Scientist: The target is a RiboL-PSP-HEPN domain-containing protein from Rhizobacter sp. Root404, possibly just one domain of it. The site is mostly helical, bordered by loops, and the minibinder lays two helices against it.

The target sequence is: MDLDMEFVEVEEAKNWYVAALDGLRHLETAIHTNTKTRLSEVTLDQVHGMTVREWHEFLNDRELEHEMFASLAVLACFEGIIRRDAENRGAVNKGQQFFHRFHPIASEDHVSIMRIFDLWAAEFSTGHTLRKRVSALKNLYRDRNTLAHGRATRGQFTFDVISEKLEAALKKWKQFVPDFGSL

The starting binder is: RRSDLTPEELFRRFLSHLRFVIRIQSDILSPEEYRRFVRFPRRLAAFVYNFLFGGSVSFEDFPDL

Colleague: All structures and outcomes here are predictions, with no experiment behind them.

Scientist: The first mutant is Arg23Glu/Ile24Leu/Arg43Tyr. Binder Arg23 touches target Val42 and Thr43, Ile24 meets Gly23 and Leu27, and Arg43 forms salt bridges with Glu9 and Glu12. Beneficial, detrimental or neutral?

Colleague: Neutral, as predicted, so the starting design remains the current lead. Glu23 hydrogen-bonds to target Ser40 and Thr43, Leu24 adds contact with Leu24 and Leu39 of the target, and Tyr43 trades the salt bridges for Met5. Gains and losses may cancel.

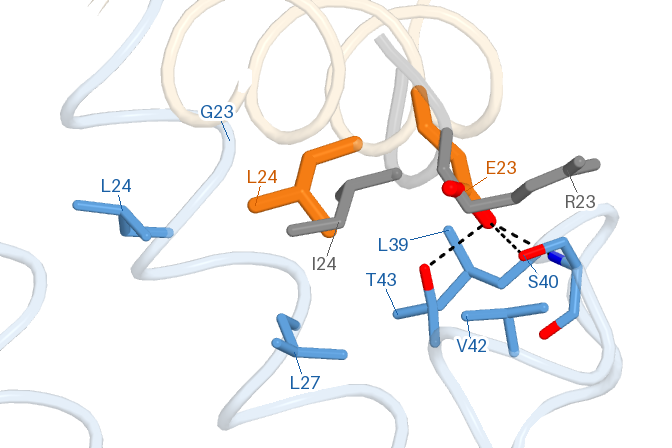
Ile24Leu and Arg23Glu near target Leu27, Ser40 and Thr43, with old side chains gray, new ones orange and target residues blue. Throughout, dashed lines are the polar contacts of just the one model drawn; a bond that most other predictions lack is treated as absent in the text.

Scientist: Phe14Tyr/Arg23Thr/Arg43Tyr changes the same arginines, plus binder Phe14, which rests on target Phe69. Is that favourable?

Colleague: No, strongly unfavourable in the prediction, with no reliable pose. Tyr43 was tolerated before, so suspicion falls on Thr23 or on burying Tyr14's hydroxyl.

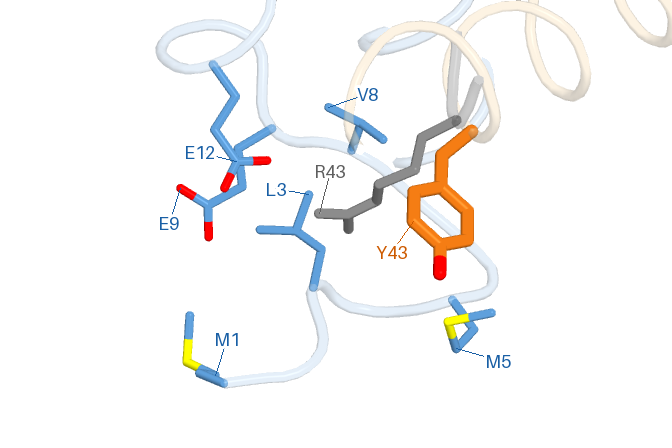
Arg43Tyr near target Met5, Glu9 and Glu12.

Scientist: Would Ile24Gln alone, at the contact with target Gly23 and Leu27, mature affinity?

Colleague: No, it erodes predicted affinity. Gln24 keeps Gly23 but loses Leu27. A polar amide probably suits this greasy patch less well than isoleucine or leucine.

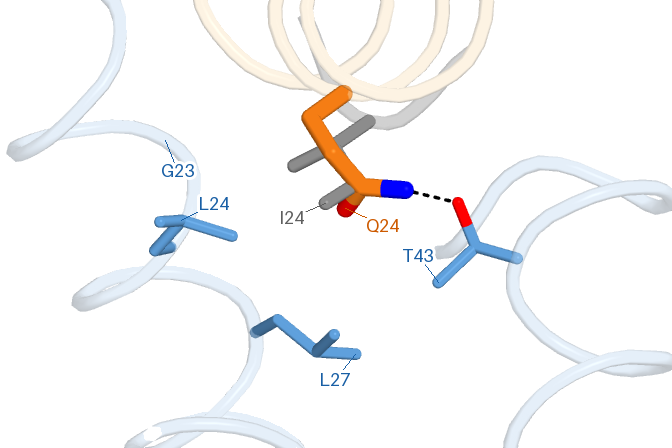
Ile24Gln near target Gly23 and Leu27.

Scientist: Binder Pro41, in the second helix, only grazes target Trp16. How would you label Pro41Ile?

Colleague: Neutral in the model, so it isn't kept. Ile41 settles against Trp16, but binder Asp27 loses hydrogen bonds to target Ser40 and Thr43, perhaps offsetting the gain.

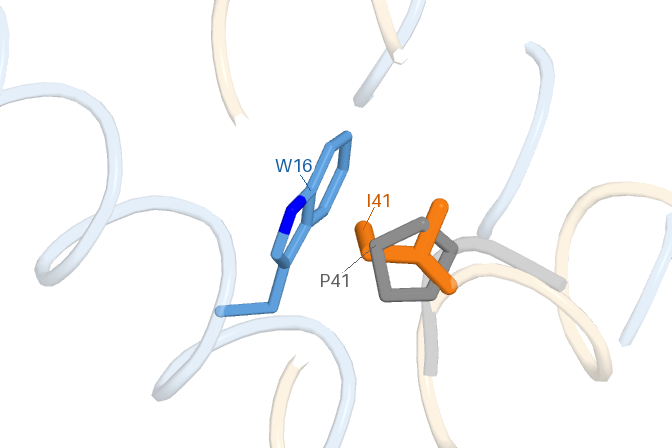
Pro41Ile beside target Trp16.

Scientist: Binder Phe20 sits among target Leu24, Gln46, Phe58 and Arg62, while Leu44 touches Trp16. Does Phe20Arg/Leu44Phe favour binding?

Colleague: No, it is predicted to be unfavourable, and its placement is uncertain. Arg20 would bring positive charge into a partly hydrophobic pocket beside target Arg62, though the bulkier Phe44 could also be responsible.

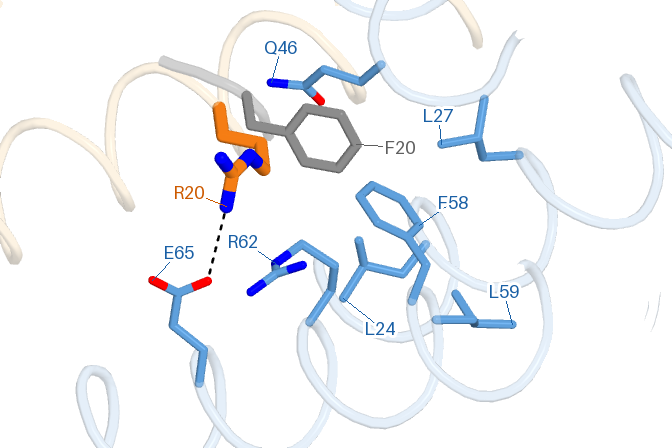
Phe20Arg among target Leu24, Phe58 and Arg62.

Scientist: In Ser3Gly/Phe14Leu, binder Ser3 brushes target His149, and Phe14 is the Phe69 contact. What happens to affinity?

Colleague: Predicted affinity matures greatly, and this becomes the current lead. Gly3 and Leu14 keep the same partners, while binder His17, Val21 and Phe40 gain contacts and others fade. A smaller residue at 14 or a more flexible loop may let the helices settle, but the contacts don't explain so large a gain.

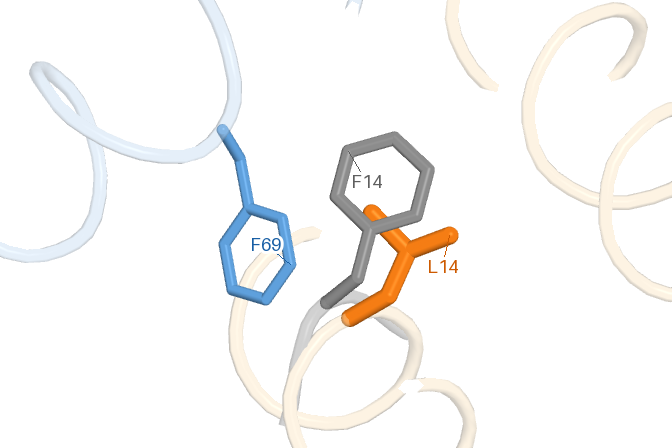
Phe14Leu against target Phe69.

Scientist: In this lead, binder Pro41 lies against target Trp16. Which label fits Pro41Ser?

Colleague: Beneficial, by the prediction, and it is carried forward. Ser41 hydrogen-bonds to Trp16, and binder Leu44 regains contact with that ring. Isoleucine also removed the proline without helping, albeit in an earlier design, so the hydrogen bond is the likelier reason.

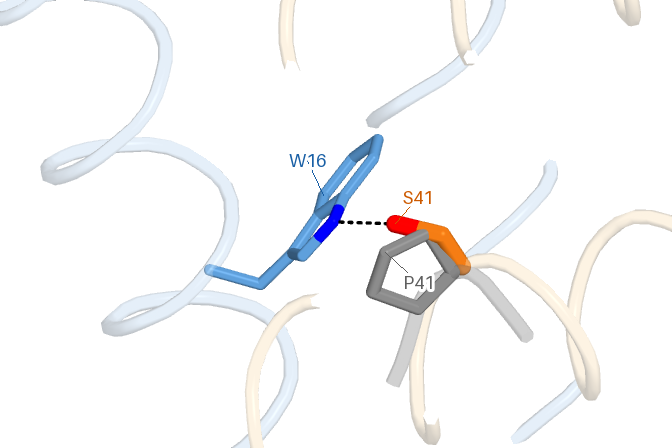
Pro41Ser beside target Trp16.

Scientist: Binder Gln25 hydrogen-bonds to the backbone of target Ala19, and Phe37 covers Trp16, Ala19 and Ala20. Is Gln25Tyr/Phe37Tyr a favourable change?

Colleague: No, it is modelled as highly unfavourable, without a trustworthy pose. Both substitutions add bulk where the target helix presents small alanines, so crowding is plausible.

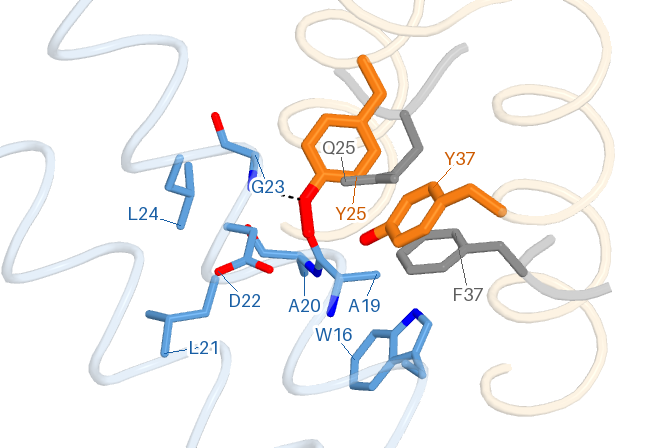
Gln25Tyr and Phe37Tyr around target Trp16, Ala19 and Ala20.

Scientist: Leu5Asn/Gln25Tyr/Arg43Phe changes that glutamine too. Binder Leu5 touches target Gly150 and makes a backbone hydrogen bond with His149, while Arg43 now just skims Phe7. Is it affinity-maturing?

Colleague: No, computed affinity erodes sharply, and no dependable pose emerges. Tyr25 is shared with the previous mutant, making it a suspect, though it is never tested alone.

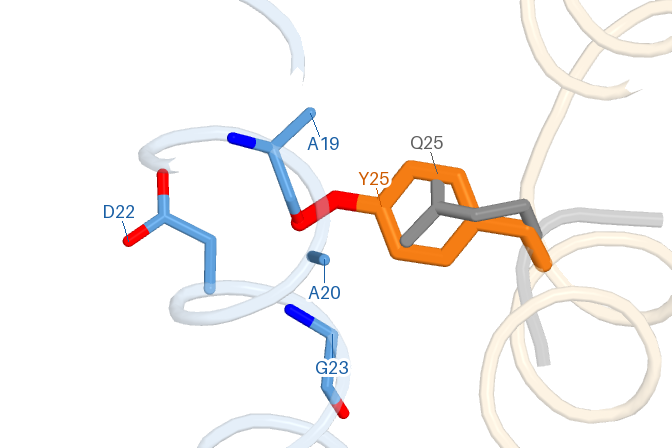
Gln25Tyr near target Ala19 and Gly23.

Scientist: Next is Arg2Tyr/Leu18Tyr/Phe40Pro. Binder Arg2 has no lasting partner, Leu18 touches target Trp16, and Phe40 contacts Glu12, Ala13, Trp16 and Ala73. Your label?

Colleague: Severely detrimental in the prediction, with the binding mode unresolved. Pro40 removes a well-packed ring and may distort the helix, although Tyr18 could also crowd target Trp16.

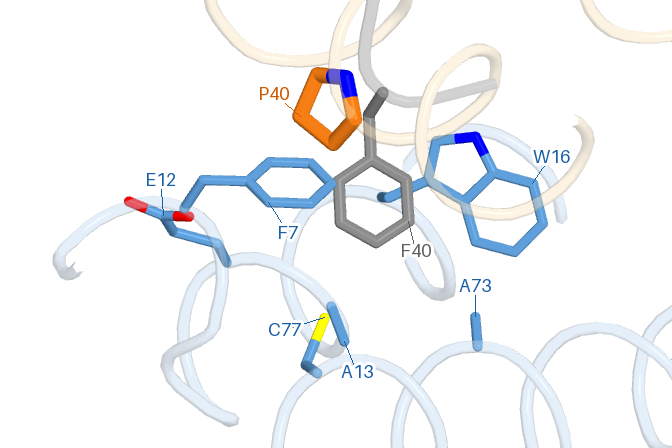
Phe40Pro laid onto the earlier design's pose, near target Ala13, Trp16 and Ala73.

Scientist: Is Leu5Phe favourable, at the binder's loop contact with target His149 and Gly150?

Colleague: Neither favourable nor harmful, as modelled, so the current lead stands. Phe5 keeps the same contacts. The hydrogen bond runs between backbones, which probably makes the choice of side chain less important.

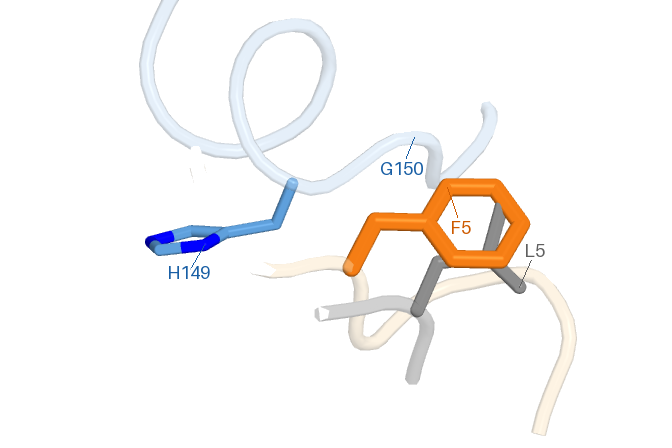
Leu5Phe beside target His149 and Gly150.

Scientist: In Arg1Phe/Phe37Leu/Phe59Tyr, binder Arg1 and Phe59 hardly reach target Arg151 and Leu3, respectively, while Phe37 spans Trp16, Ala19 and Ala20. Does affinity mature?

Colleague: No, it is expected to erode heavily. Phe1 has no stable partner, Tyr59 only brushes target Glu6, and Leu37 scarcely reaches Trp16. Binder Ser41 also loses its hydrogen bond. Losing the ring at 37 is the likeliest cause, though it isn't isolated.

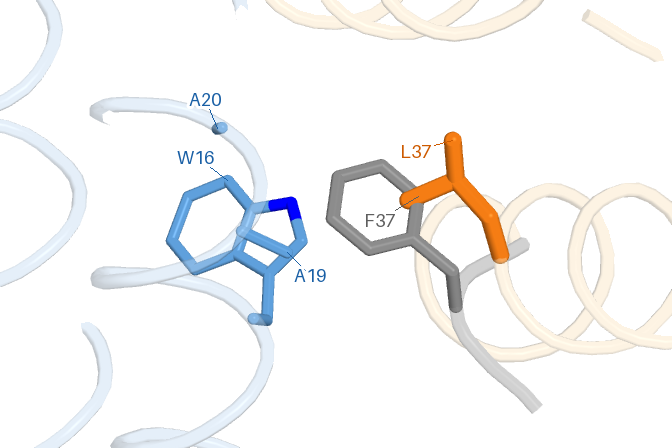
Phe37Leu near target Trp16, Ala19 and Ala20.

Scientist: Binder Val21 touches target Ala20 and Leu24, Asp27 touches Leu39, and Phe47 touches Ala76. How do you label Val21Phe/Asp27Glu/Phe47Tyr?

Colleague: Beneficial in the model, making it the current lead. Phe21 keeps valine's partners. The longer Glu27 hydrogen-bonds to target Ser40 and Thr43, and Tyr47 adds contact with Phe7 and hydrogen bonds to Glu79 and Arg144. These polar links plausibly outweigh binder Leu5 losing its loop contacts, but no single substitution can take the credit.

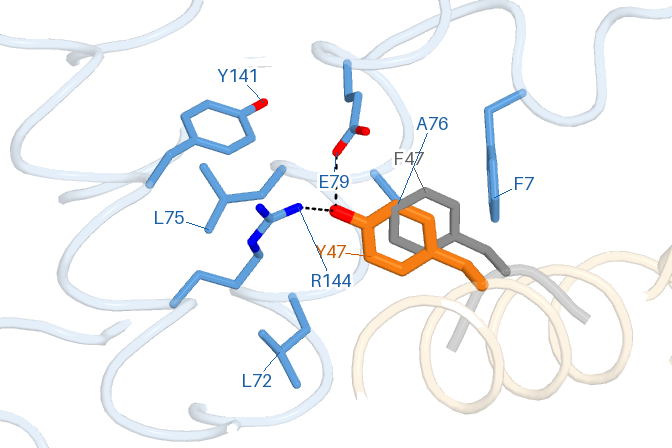
Phe47Tyr among target Phe7, Ala76, Glu79 and Arg144.

Scientist: Then is Tyr47Leu favourable, at that contact with target Phe7, Ala76, Glu79 and Arg144?

Colleague: No, the prediction is unfavourable. Leu47 retains only Ala76, and the binder's recovered loop contacts don't compensate. Tyrosine beats leucine here, probably through both its ring and its hydroxyl.

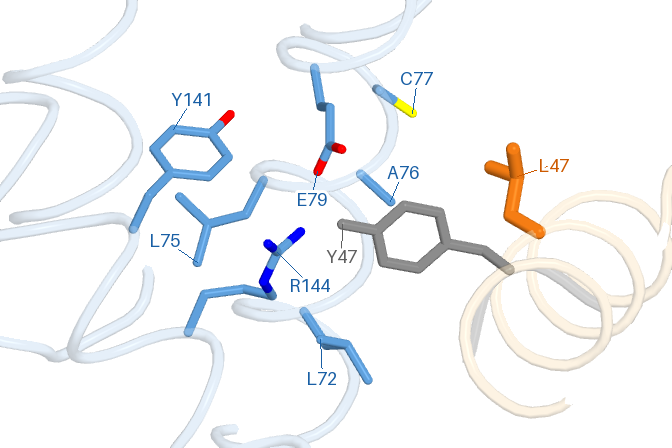
Tyr47Leu near target Ala76, Glu79 and Arg144.

Scientist: Gln25Pro/Glu27Tyr/Ser56Arg changes the binder residues bonded to target Ala19, Ser40 and Thr43, plus Ser56, which grazes His110. Would that mature affinity?

Colleague: No, predicted affinity falls steeply, and the binder shifts. Pro25 merely touches target Ala19, Tyr27 lies against Arg38 and Leu39, and Arg56 finds no regular partner. The lost hydrogen bonds and a proline within the first helix could both contribute.

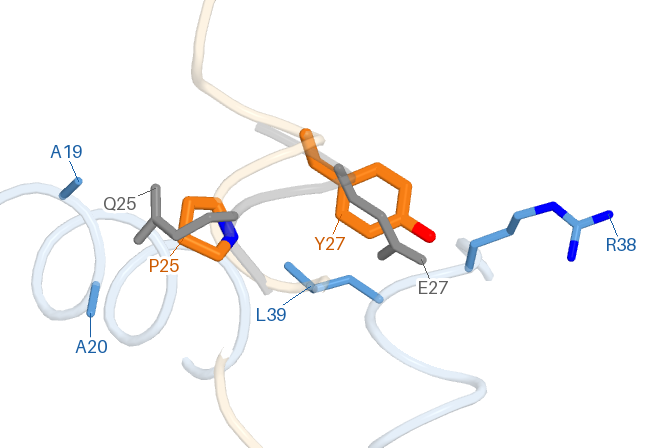
Glu27Tyr and Gln25Pro near target Ala19, Arg38 and Leu39, with the old binder laid onto the new pose.

Scientist: What about Arg1Met/Gln25Lys/Arg43Ile? Binder Arg1 is free and Gln25 bonds to target Ala19. Arg43 now touches Phe7, hydrogen-bonds to the Glu6 backbone and forms a salt bridge with Glu12.

Colleague: Detrimental, as computed. Met1 stays free and Lys25 keeps the Ala19 bond, but Ile43 only skims target Val8. Losing arginine's contacts may be the cost, although tyrosine was tolerated there in the first mutant, so that is tentative.

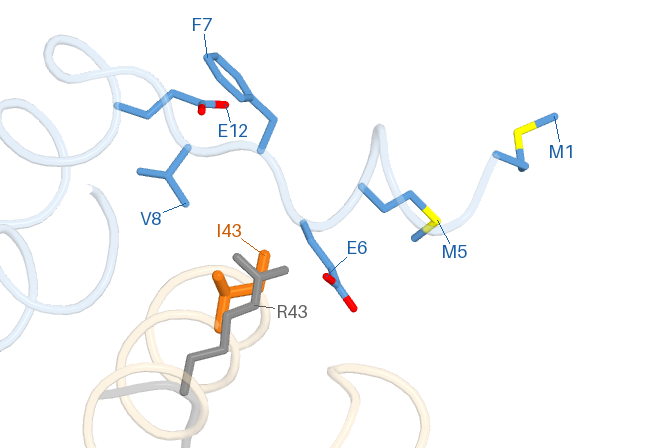
Arg43Ile near target Glu6, Val8 and Glu12.

Scientist: Which design is best overall?

Colleague: The one carrying Ser3Gly/Phe14Leu/Val21Phe/Asp27Glu/Pro41Ser/Phe47Tyr. It is predicted to bind far better than the start, with a confidently modelled interface.

Its sequence is: RRGDLTPEELFRRLLSHLRFFIRIQSEILSPEEYRRFVRFSRRLAAYVYNFLFGGSVSFEDFPDL

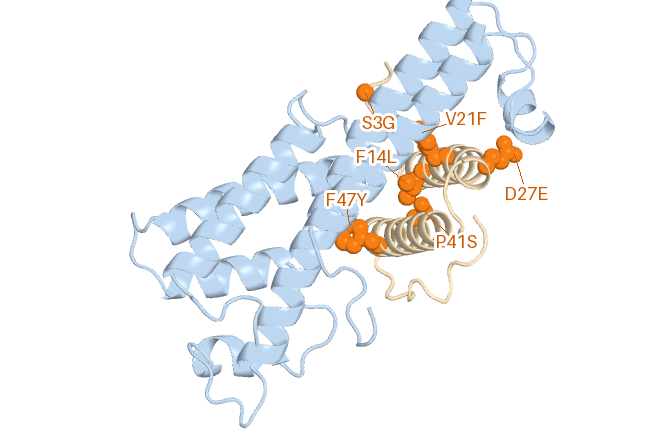
The whole final complex, with the target pale blue, the binder pale orange and side chains that differ from the start shown as orange spheres.

Scientist: So what does this target want from a binder?

Colleague: The predictions favour a hydrophobic core with well-placed polar contacts. On the binder's first helix, that means Leu14 against target Phe69, Phe20 in the pocket by Phe58, Phe21 over Ala20, and an aliphatic residue at 24 against Leu27. On the second, Phe37 and Phe40 flank target Trp16, with Ser41 hydrogen-bonding to it. Binder Tyr47 links to target Glu79 and Arg144, Glu27 to Ser40 and Thr43, Gln25 to the Ala19 backbone, and Arg43 to Glu12.

Single substitutions argue against glutamine at binder position 24 and leucine at 47, while extra hydrophobic bulk at 5 or 41 brings no predicted gain. With less certainty, because they come in combinations, the predictions disfavour charge at 20, tyrosine at 14 or 25, replacing Phe37, and proline at 25 or 40.